# Nanobody variants against a TfoX N-terminal domain-containing protein

Target, a TfoX N-terminal domain-containing protein from Bythopirellula (possibly one domain of it): MFGGVCFMANGNMCVGAWKGSLVVRLARKKHDETQSETHVRPMDITGKVMRGWALVESAGIKSGSVLKSWVHRAAKFAELLPAK

Starting nanobody, numbered sequentially along its chain: EVQLQESGGGLVQAGGSLRLSCAASGRTFSTLVMGWFRQAPGKEREFVAEIFSLLDNSYYADSVKGRFTISRDNAKNTVYLQMNSLKPEDTAVYYCAALGIRTLKYSYWGQGTQVTVSS

Computed backbone of the complex, before any changes:
């Protein structure tokens, strides 16, 4: 775990928290596009960038609607993954 | 599927305080975003507060800011609404709700608990 609460969908990690940032799992092929969004940073706490994953900084989730949108995107992506 | 059970409602004098609890059971994924709503007689149900389980993010209707505090005990899967400086206009049935993340609509609802504030 990332040192915080983590929510799973069908056995796959979907969303989490890391030091005030939201951790989301999205499509690998859209990694560069996602990283260009405001307040988004690479998920690299393991020592290397995890493609498809993103950290959304606290400044980018001060709005409840924006936070819900990120969670929705992660949940929709997780539905496409094989159950574990 | 998630089941929600409110408790803690009652009669209280204006200026007083009351704490509502909402115990959730079922899928923890369905409890990621939870909130409180209220409905006074003859009025539409209105948003009061919501909280995210992953972060210290909570949001309030303007009418309750500074008086109400939403909090969560993740270990107990329970959400609280601390209501201070209560006014007669806070009188309503208070509902606990959980957001359907796929639909972005509050899809799971408790049965409600009555809060009555006397002047």
């Amino acid at each position: 775990m990332f040192g915080g609460v983590c929510f799973m969908a069908n056995g796959n990690m979907c969303v989490g928290a890391w030091k005030g940032s939201l951790v989301v799992r999205l499509a690998r092929k859209k990694h560069d596009e996602t990283q260009s969004e405001t307040h988004v940073r690479p998920m690299d706490i393991t020592g290397k960038v995890m493609r498809g994953w993103a950290l959304v900084e606290s400044a980018g989730i001060k709005s409840g609607s924006v936070l819900k949108s990120w969670v929705h995107r992660a949940a929709k992506f997780a539905e496409l993954l094989p159950a574990k | 599927e998630v089941q929600l059970q409110e408790s803690g409602g009652g009669l209280v004098q204006a200026g007083g305080s009351l704490r509502l609890s909402c115990a959730a059971s079922g899928r923890t994924f369905s409890t990621l975003v939870m909130g409180w709503f209220r409905q006074a007689p003859g009025k539409e149900r209105e948003f009061v507060a919501e909280i995210f389980s992953l972060l210290d993010n909570s949001y309030y209707a303007d009418s309750v800011k500074g008086r109400f505090t939403i909090s969560r005990d993740n270990a107990k899967n329970t959400v609280y609404l601390q209501m201070n400086s209560l006014k007669p206009e806070d009188t309503a049935v208070y509902y606990c709700a959980a957001l359907g993340i796929r639909t972005l609509k509050y899809s799971y609802w408790g049965q409600g608990t009555q809060v009555t504030v006397s002047s």

All structures here are computational predictions, and each outcome reflects scoring of the modelled interface rather than a measurement.

## The three binding loops

The first variant, Y59R+L99V, was far inferior by the score to the starting design, which remained the template. The binder's Y59, in CDR2, had hydrogen-bonded to the backbone of target I61 and lain along K62, S63 and G64. Its L99, in CDR3, had rested against target K68. Arginine replaced a flat ring with a flexible, charged chain, and valine shortened the reach of position 99. The complex could no longer be predicted reliably, so neither change could be blamed individually.

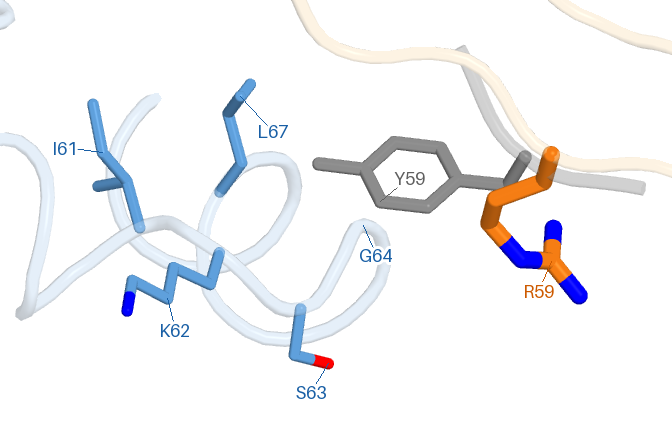
Y59R beside target residues I61 to G64 and L67, with the old side chain gray, the new one orange and the target's residues blue. Only one of the repeated predictions is pictured each time, with dashes for its possible hydrogen bonds; only those that persist from model to model count as bonds in the text.

T28Q+S53F left computed binding essentially level, and the template was kept. In CDR1, Q28 only brushed target F7, as threonine had. In CDR2, F53 met the same F7 that serine had already contacted, while binder L55 picked up target L67. The larger side chains found no new partners of their own.

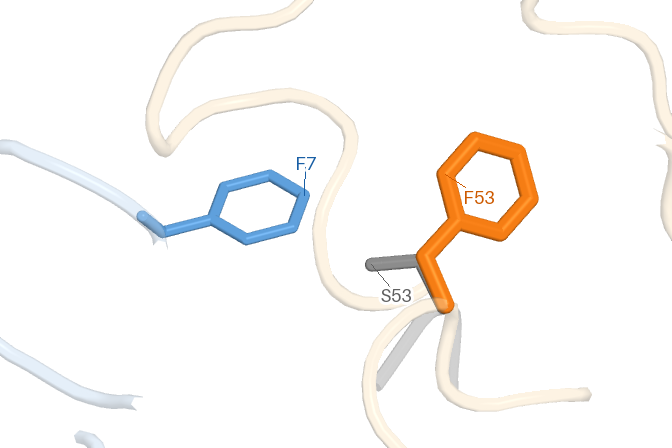
S53F next to target F7.

With L32K+L104N, the modelled interface deteriorated sharply. The binder's L32, in CDR1, had bridged target F7 and V71, and L104, in CDR3, had lain against target K68 and H72. No dependable binding arrangement was predicted for the variant. Burying charged or polar groups costs them their water, which plausibly explains the loss, although the two changes were not separated.

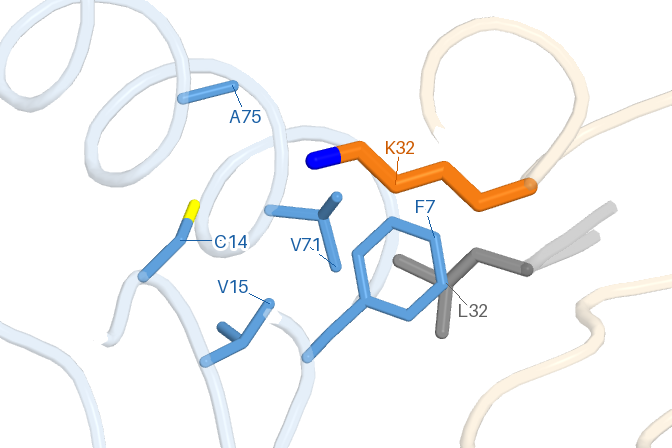
L32K among target residues F7, C14, V15, V71 and A75.

## CDR1 and its neighbours

T31I+S53L outperformed the template in silico and replaced it. The binder's T31 had lacked a consistent partner, and S53 had contacted target F7. Now the nanobody shifted, and both I31 and L53 met target F2, as did binder A24, M34 and V79. The shift cost the hydrogen bonds from binder N57 to target I61 and from binder I101 to target H72, along with the salt bridge between binder R102 and target E79. Surrounding an aromatic ring with nonpolar side chains apparently outweighed those polar losses.

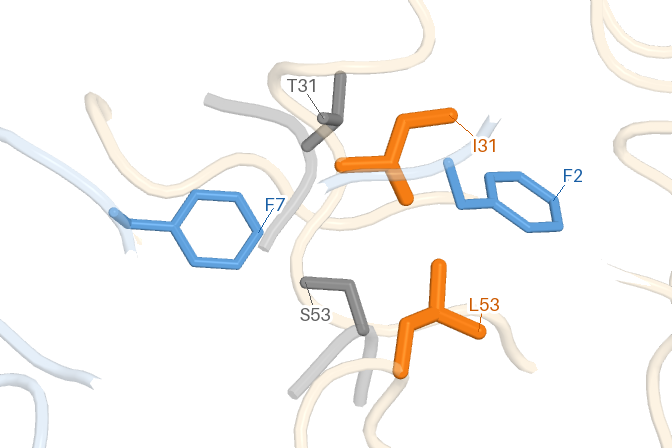
S53L and T31I with target F2 and F7.

Computed binding went up again with G100I, which was carried forward. Neither glycine nor isoleucine at this CDR3 position had a stable contact with the target, and binder L55 lost its contact with target G20. The contacts therefore did not explain the gain. A β-branched residue restricts the backbone far more than glycine does, so a steadier loop is one possibility.

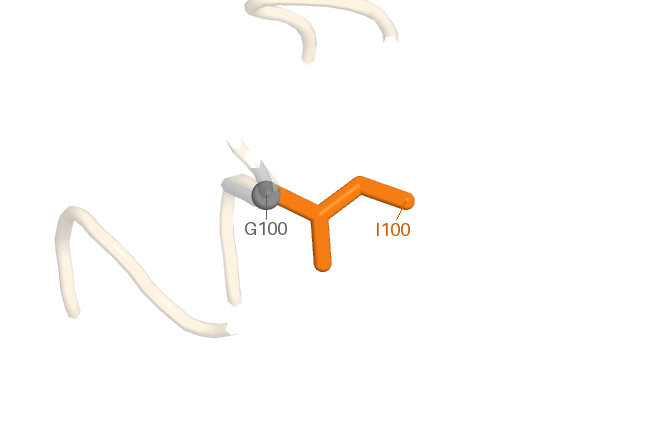
G100I, with no target residue near enough to be drawn.

T28L made no appreciable difference to the score and was not adopted. In the shifted arrangement, the binder's T28 had hydrogen-bonded to the backbone of target M1. Leucine, which has no hydroxyl, merely grazed M1, suggesting that this bond had contributed little.

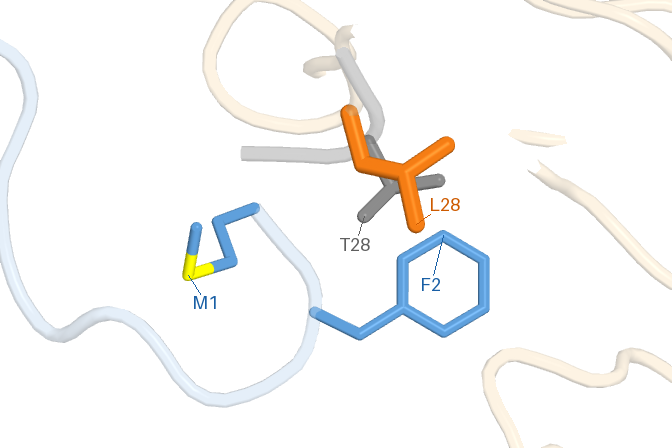
T28L beside target M1 and F2.

The modelled interface was likewise much the same after S30T, so serine stayed. Both residues at this CDR1 position made only glancing contact with target F7, and the added methyl group found nothing more to cover.

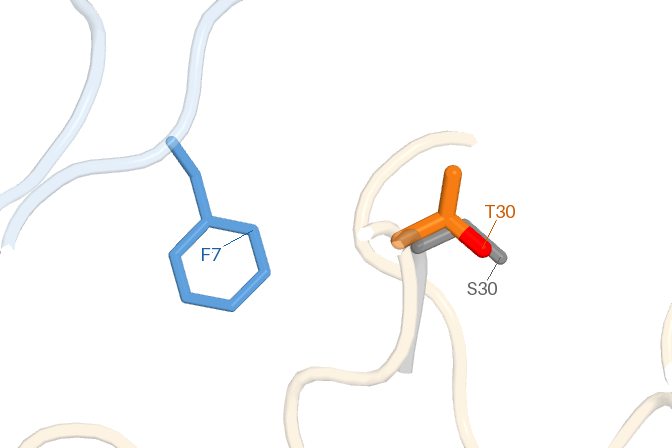
S30T near target F7.

L53S+I100G, which undid two earlier changes, underperformed the template in silico. Where the binder's L53 had sat firmly against target F2, serine only skimmed F2, G3 and F7. Framework residues N74 and N77 also lost their hold on F2, including a hydrogen bond from N77 to its backbone, and binder L54 lost target A17. Position 100 still had no stable contact. A looser site around F2 fitted the result, but the return of glycine could also have contributed.

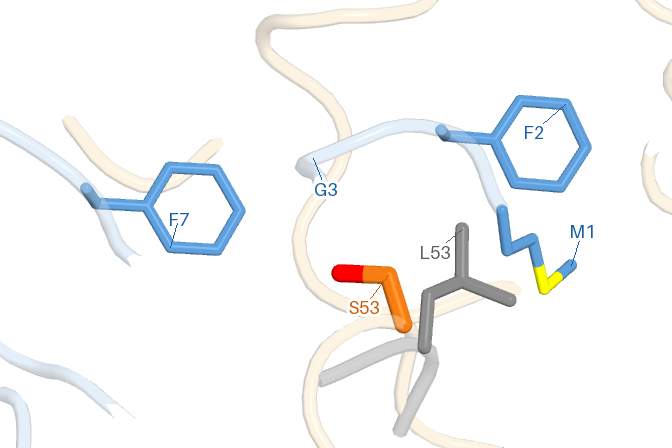
L53S with target M1, F2, G3 and F7.

## The CDR2 tip and the target's strands

L54Q lowered computed binding. The binder's L54 had covered a nonpolar patch formed by target V5, F7, V15, G16 and A17. Glutamine reached only the margins, at V5 and A17, and a new contact between binder I101 and target V15 did not compensate. Because glutamine is similar in size to leucine, its polarity and unbranched shape were the likely problems.

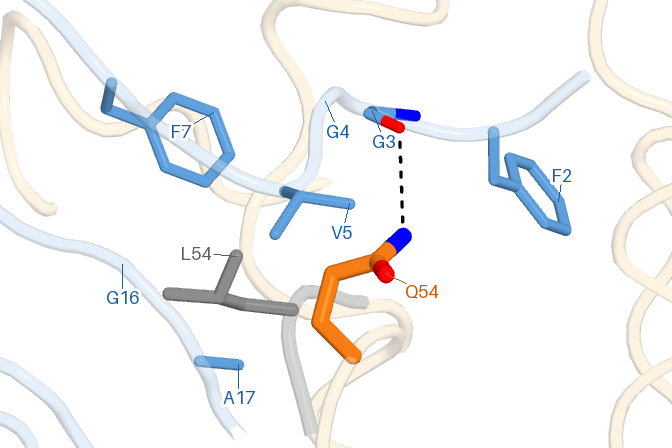
L54Q near target V5, F7, G16 and A17.

L54G was also inferior by the score, and leucine was retained. Glycine kept just a faint contact with target A17. Binder L55 gained target G20 and binder I101 gained target C14, but position 54 had left its patch. Together, these two single changes suggested that the site needed both bulk and hydrophobic character.

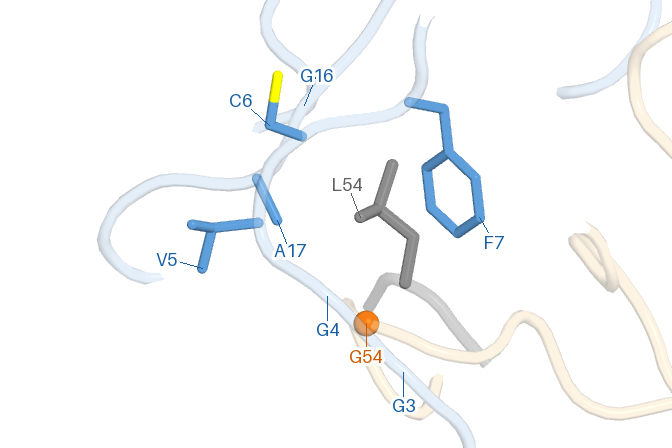
L54G with target residues G3 to F7, G16 and A17.

## Aromatic positions around the interface

The modelled interface deteriorated with F29S+L53W. The binder's F29, in CDR1, had only lightly met target M1, G3 and F7, and serine kept a light contact with F7. W53 failed to engage the target consistently, and binder A24, M34 and N74 all lost target F2. Tryptophan may have been too large for this site, or removing F29 may have unsettled the loop beside it.

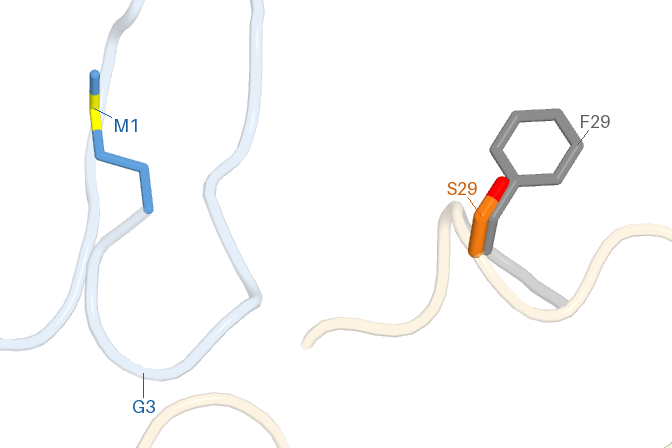
F29S near target M1 and G3.

Y59F+Y106R fell far below the template in silico. The binder's F59 still lay along target K62, S63 and G64, but without the hydroxyl it lost the hydrogen bond to the I61 backbone. In CDR3, Y106 had grazed target K68, whereas arginine made no lasting contact and may have been repelled by the lysine. Binder A24, M34 and L53 also came away from target F2, so the disturbance extended beyond the changed positions.

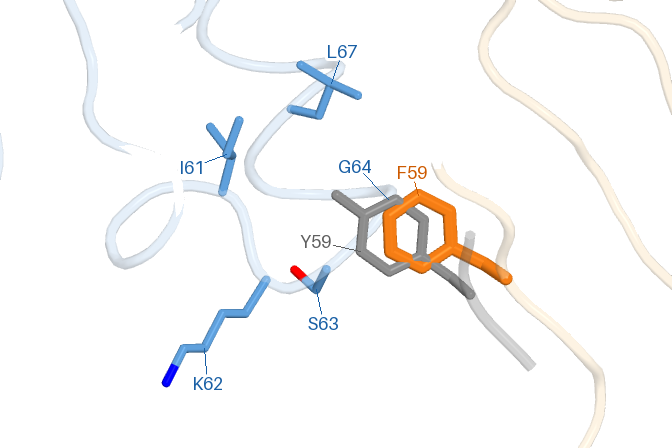
Y59F beside target I61 to G64 and L67.

V33F+N57F improved the modelled interface and became the template. The binder's V33, in CDR1, had made no regular contact, but phenylalanine reached the target helix at L67 and K68. In CDR2, position 57 exchanged target L67 for target S58. Binder F52 gave up target G64 and K68 and gained L22, binder L55 regained G20, and binder I101 moved from V71 to C14. An aromatic ring suits both leucine and the hydrocarbon stem of lysine, so fuller coverage of the helix was a plausible reason, though the credit belonged to the pair.

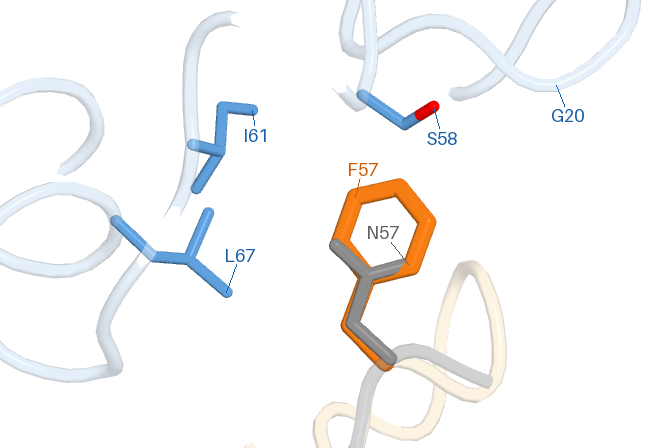
N57F with target G20, S58, I61 and L67.

Computed binding dropped steeply with F52T+L99I. The binder's F52, in CDR2, had spanned target L22 and L67, while the smaller threonine reached only L67. Binder L54 picked up target L22 and binder F57 picked up I61, but binder Y59 lost L67. I99 retained the contact with target K68. The missing ring was the more visible loss, although both variants with a β-branched residue at 99 had now fared badly, each alongside another change.

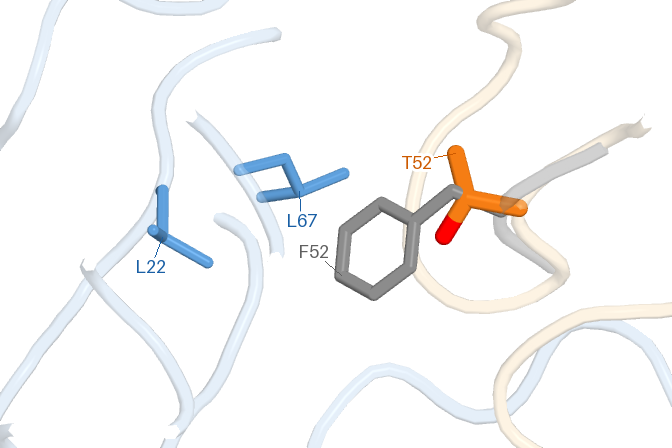
F52T beside target L22 and L67.

F29S+F33D was inferior to the template by the score. Binder position 29 stayed at the fringe of the interface. D33 lost the ring's contact with target L67 and scarcely reached K68, forming no salt bridge despite the opposite charges. Binder Y59 also lost L67, while it and F57 gained target I61. The result was consistent with this site favoring nonpolar coverage over charge, though F29S had also been part of an earlier decline.

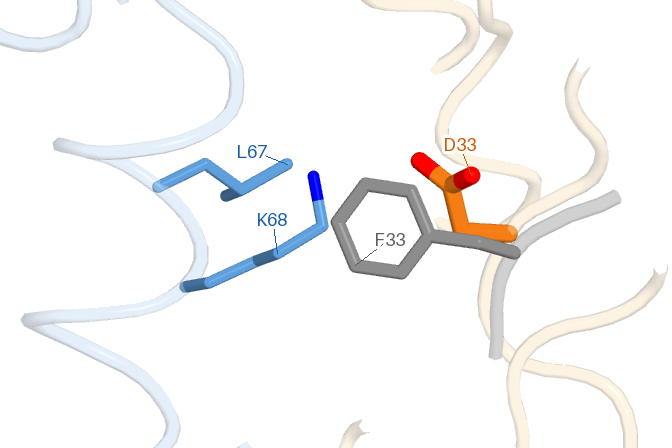
F33D next to target L67 and K68.

## CDR1 and CDR2 along the target's sheet

On its own, L55W made the modelled interface much worse. Tryptophan met the same target residues as the binder's leucine had, A17, G20, S21 and L22, and neighbouring binder L54 even gained target C6. The contacts did not account for the decline. The large, rigid ring may have fitted poorly in a space that suited leucine.

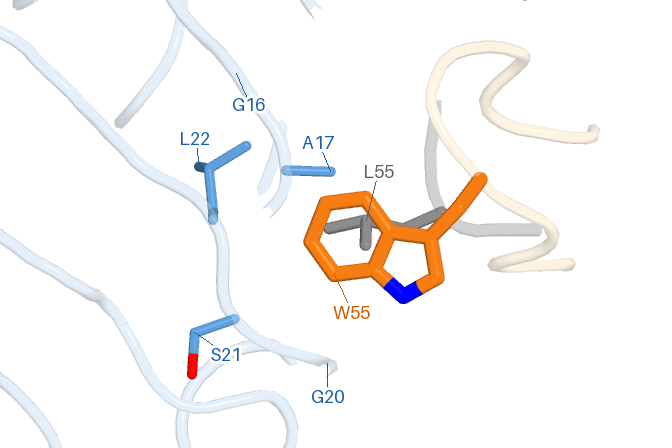
L55W against target G16, A17, G20, S21 and L22.

T28W+L32F underperformed by a wide margin in silico. The binder's W28 made firmer contact with target M1 and F2 than threonine had. F32 kept target F7 and V71 and added V15, while binder I101 regained V71. These gains offered no explanation for the result. Crowding at position 32 was conceivable, but the tryptophan could not be excluded, and touching more of the target had not meant a better predicted fit.

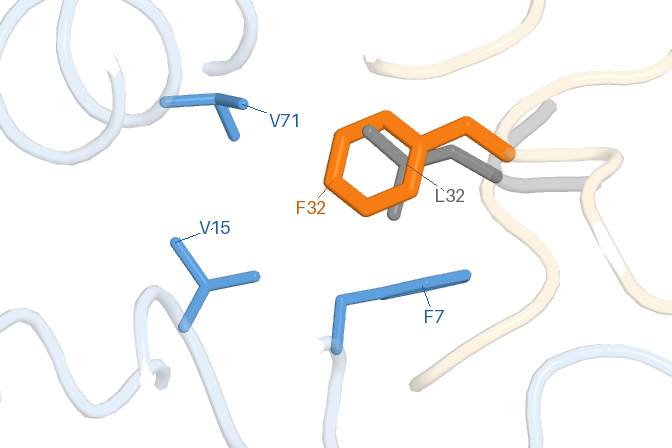
L32F among target F7, V15 and V71.

L54G+F57W sent computed binding far down. Glycine at binder position 54 again abandoned the nonpolar patch, only brushing target G4, F7 and A17. W57 left target S58, hydrogen-bonded to the I61 backbone and lay against S63, G64 and L67. Meanwhile, binder Y59 lost target K62 and G64, and binder L32 lost V71. L54G had already been unfavorable alone, and tryptophan, which seemed to compete with Y59 for space, did not rescue it.

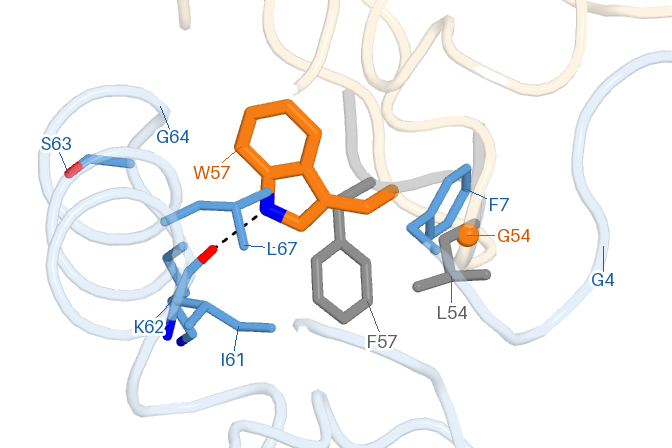
L54G and F57W with target G4, F7, I61 to G64 and L67.

S30F scored about even with the template and was not kept. Like serine and threonine before it, phenylalanine at binder position 30 hardly met target F7, suggesting that this side chain lay mostly outside the interface.

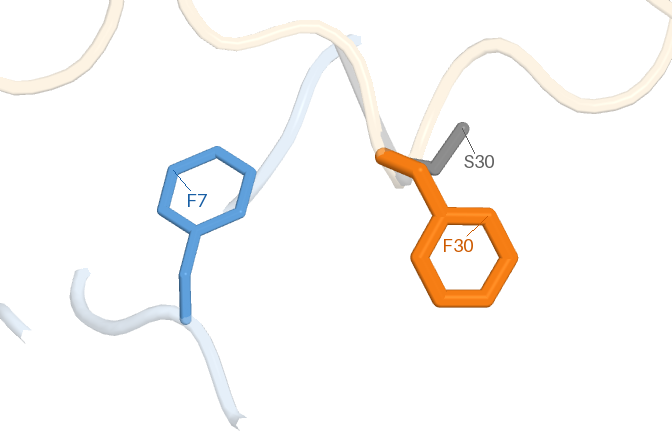
S30F near target F7.

## What the target wants from a binder

The best design carried T31I, V33F, S53L, N57F and G100I. It was far superior to the start by the score, and its interface was predicted with confidence.

Its sequence: EVQLQESGGGLVQAGGSLRLSCAASGRTFSILFMGWFRQAPGKEREFVAEIFLLLDFSYYADSVKGRFTISRDNAKNTVYLQMNSLKPEDTAVYYCAALIIRTLKYSYWGQGTQVTVSS

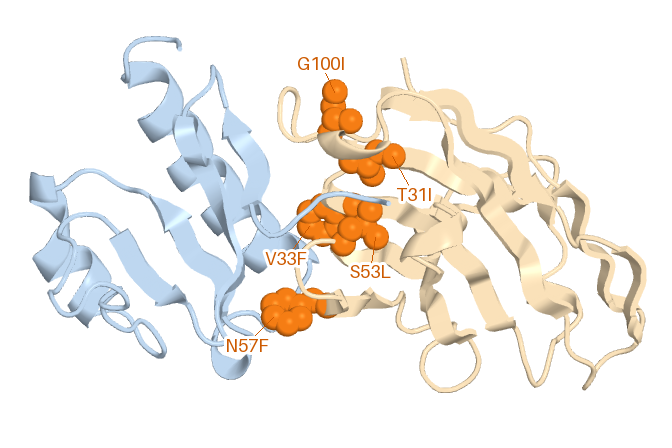
The whole final complex, with the target pale blue, the binder pale orange and the side chains that differ from the start as orange spheres.

The predictions favored a largely hydrophobic interface built from side chains of the right size. Target F2 sat among binder L53, A24, M34 and V79, with N74 and N77 hydrogen-bonding to its backbone. On the target's strands and adjoining loops, the clearest preferences were for leucine at binder position 54, over V5, F7 and V15 to A17, and leucine at 55, against A17 and G20 to L22. Single changes supported both.

Around the target helix, the models favored aromatic rings at binder positions 33, 52, 57 and 59, covering target L22, S58, K62 to G64, L67 and K68. Binder L32, L99, I101 and L104 extended the nonpolar surface across target F7, C14, K68, V71 and H72. These preferences were less certain, since they came from paired changes or from contacts alone, and the salt bridge from binder E50 to target K68 was never tested. Isoleucine was favored over glycine at binder position 100 despite having no stable contact.

The predictions argued against shrinking binder position 54 or making it polar, and against tryptophan at 55. More tentatively, they disfavored charged or polar replacements for the binder's other nonpolar and aromatic contact residues, the loss of its F29, and added bulk at 32, 53 or 57 beyond the final residues. Binder position 30 tolerated both substitutions tried and position 28 tolerated moderate ones, but neither offered a computed gain.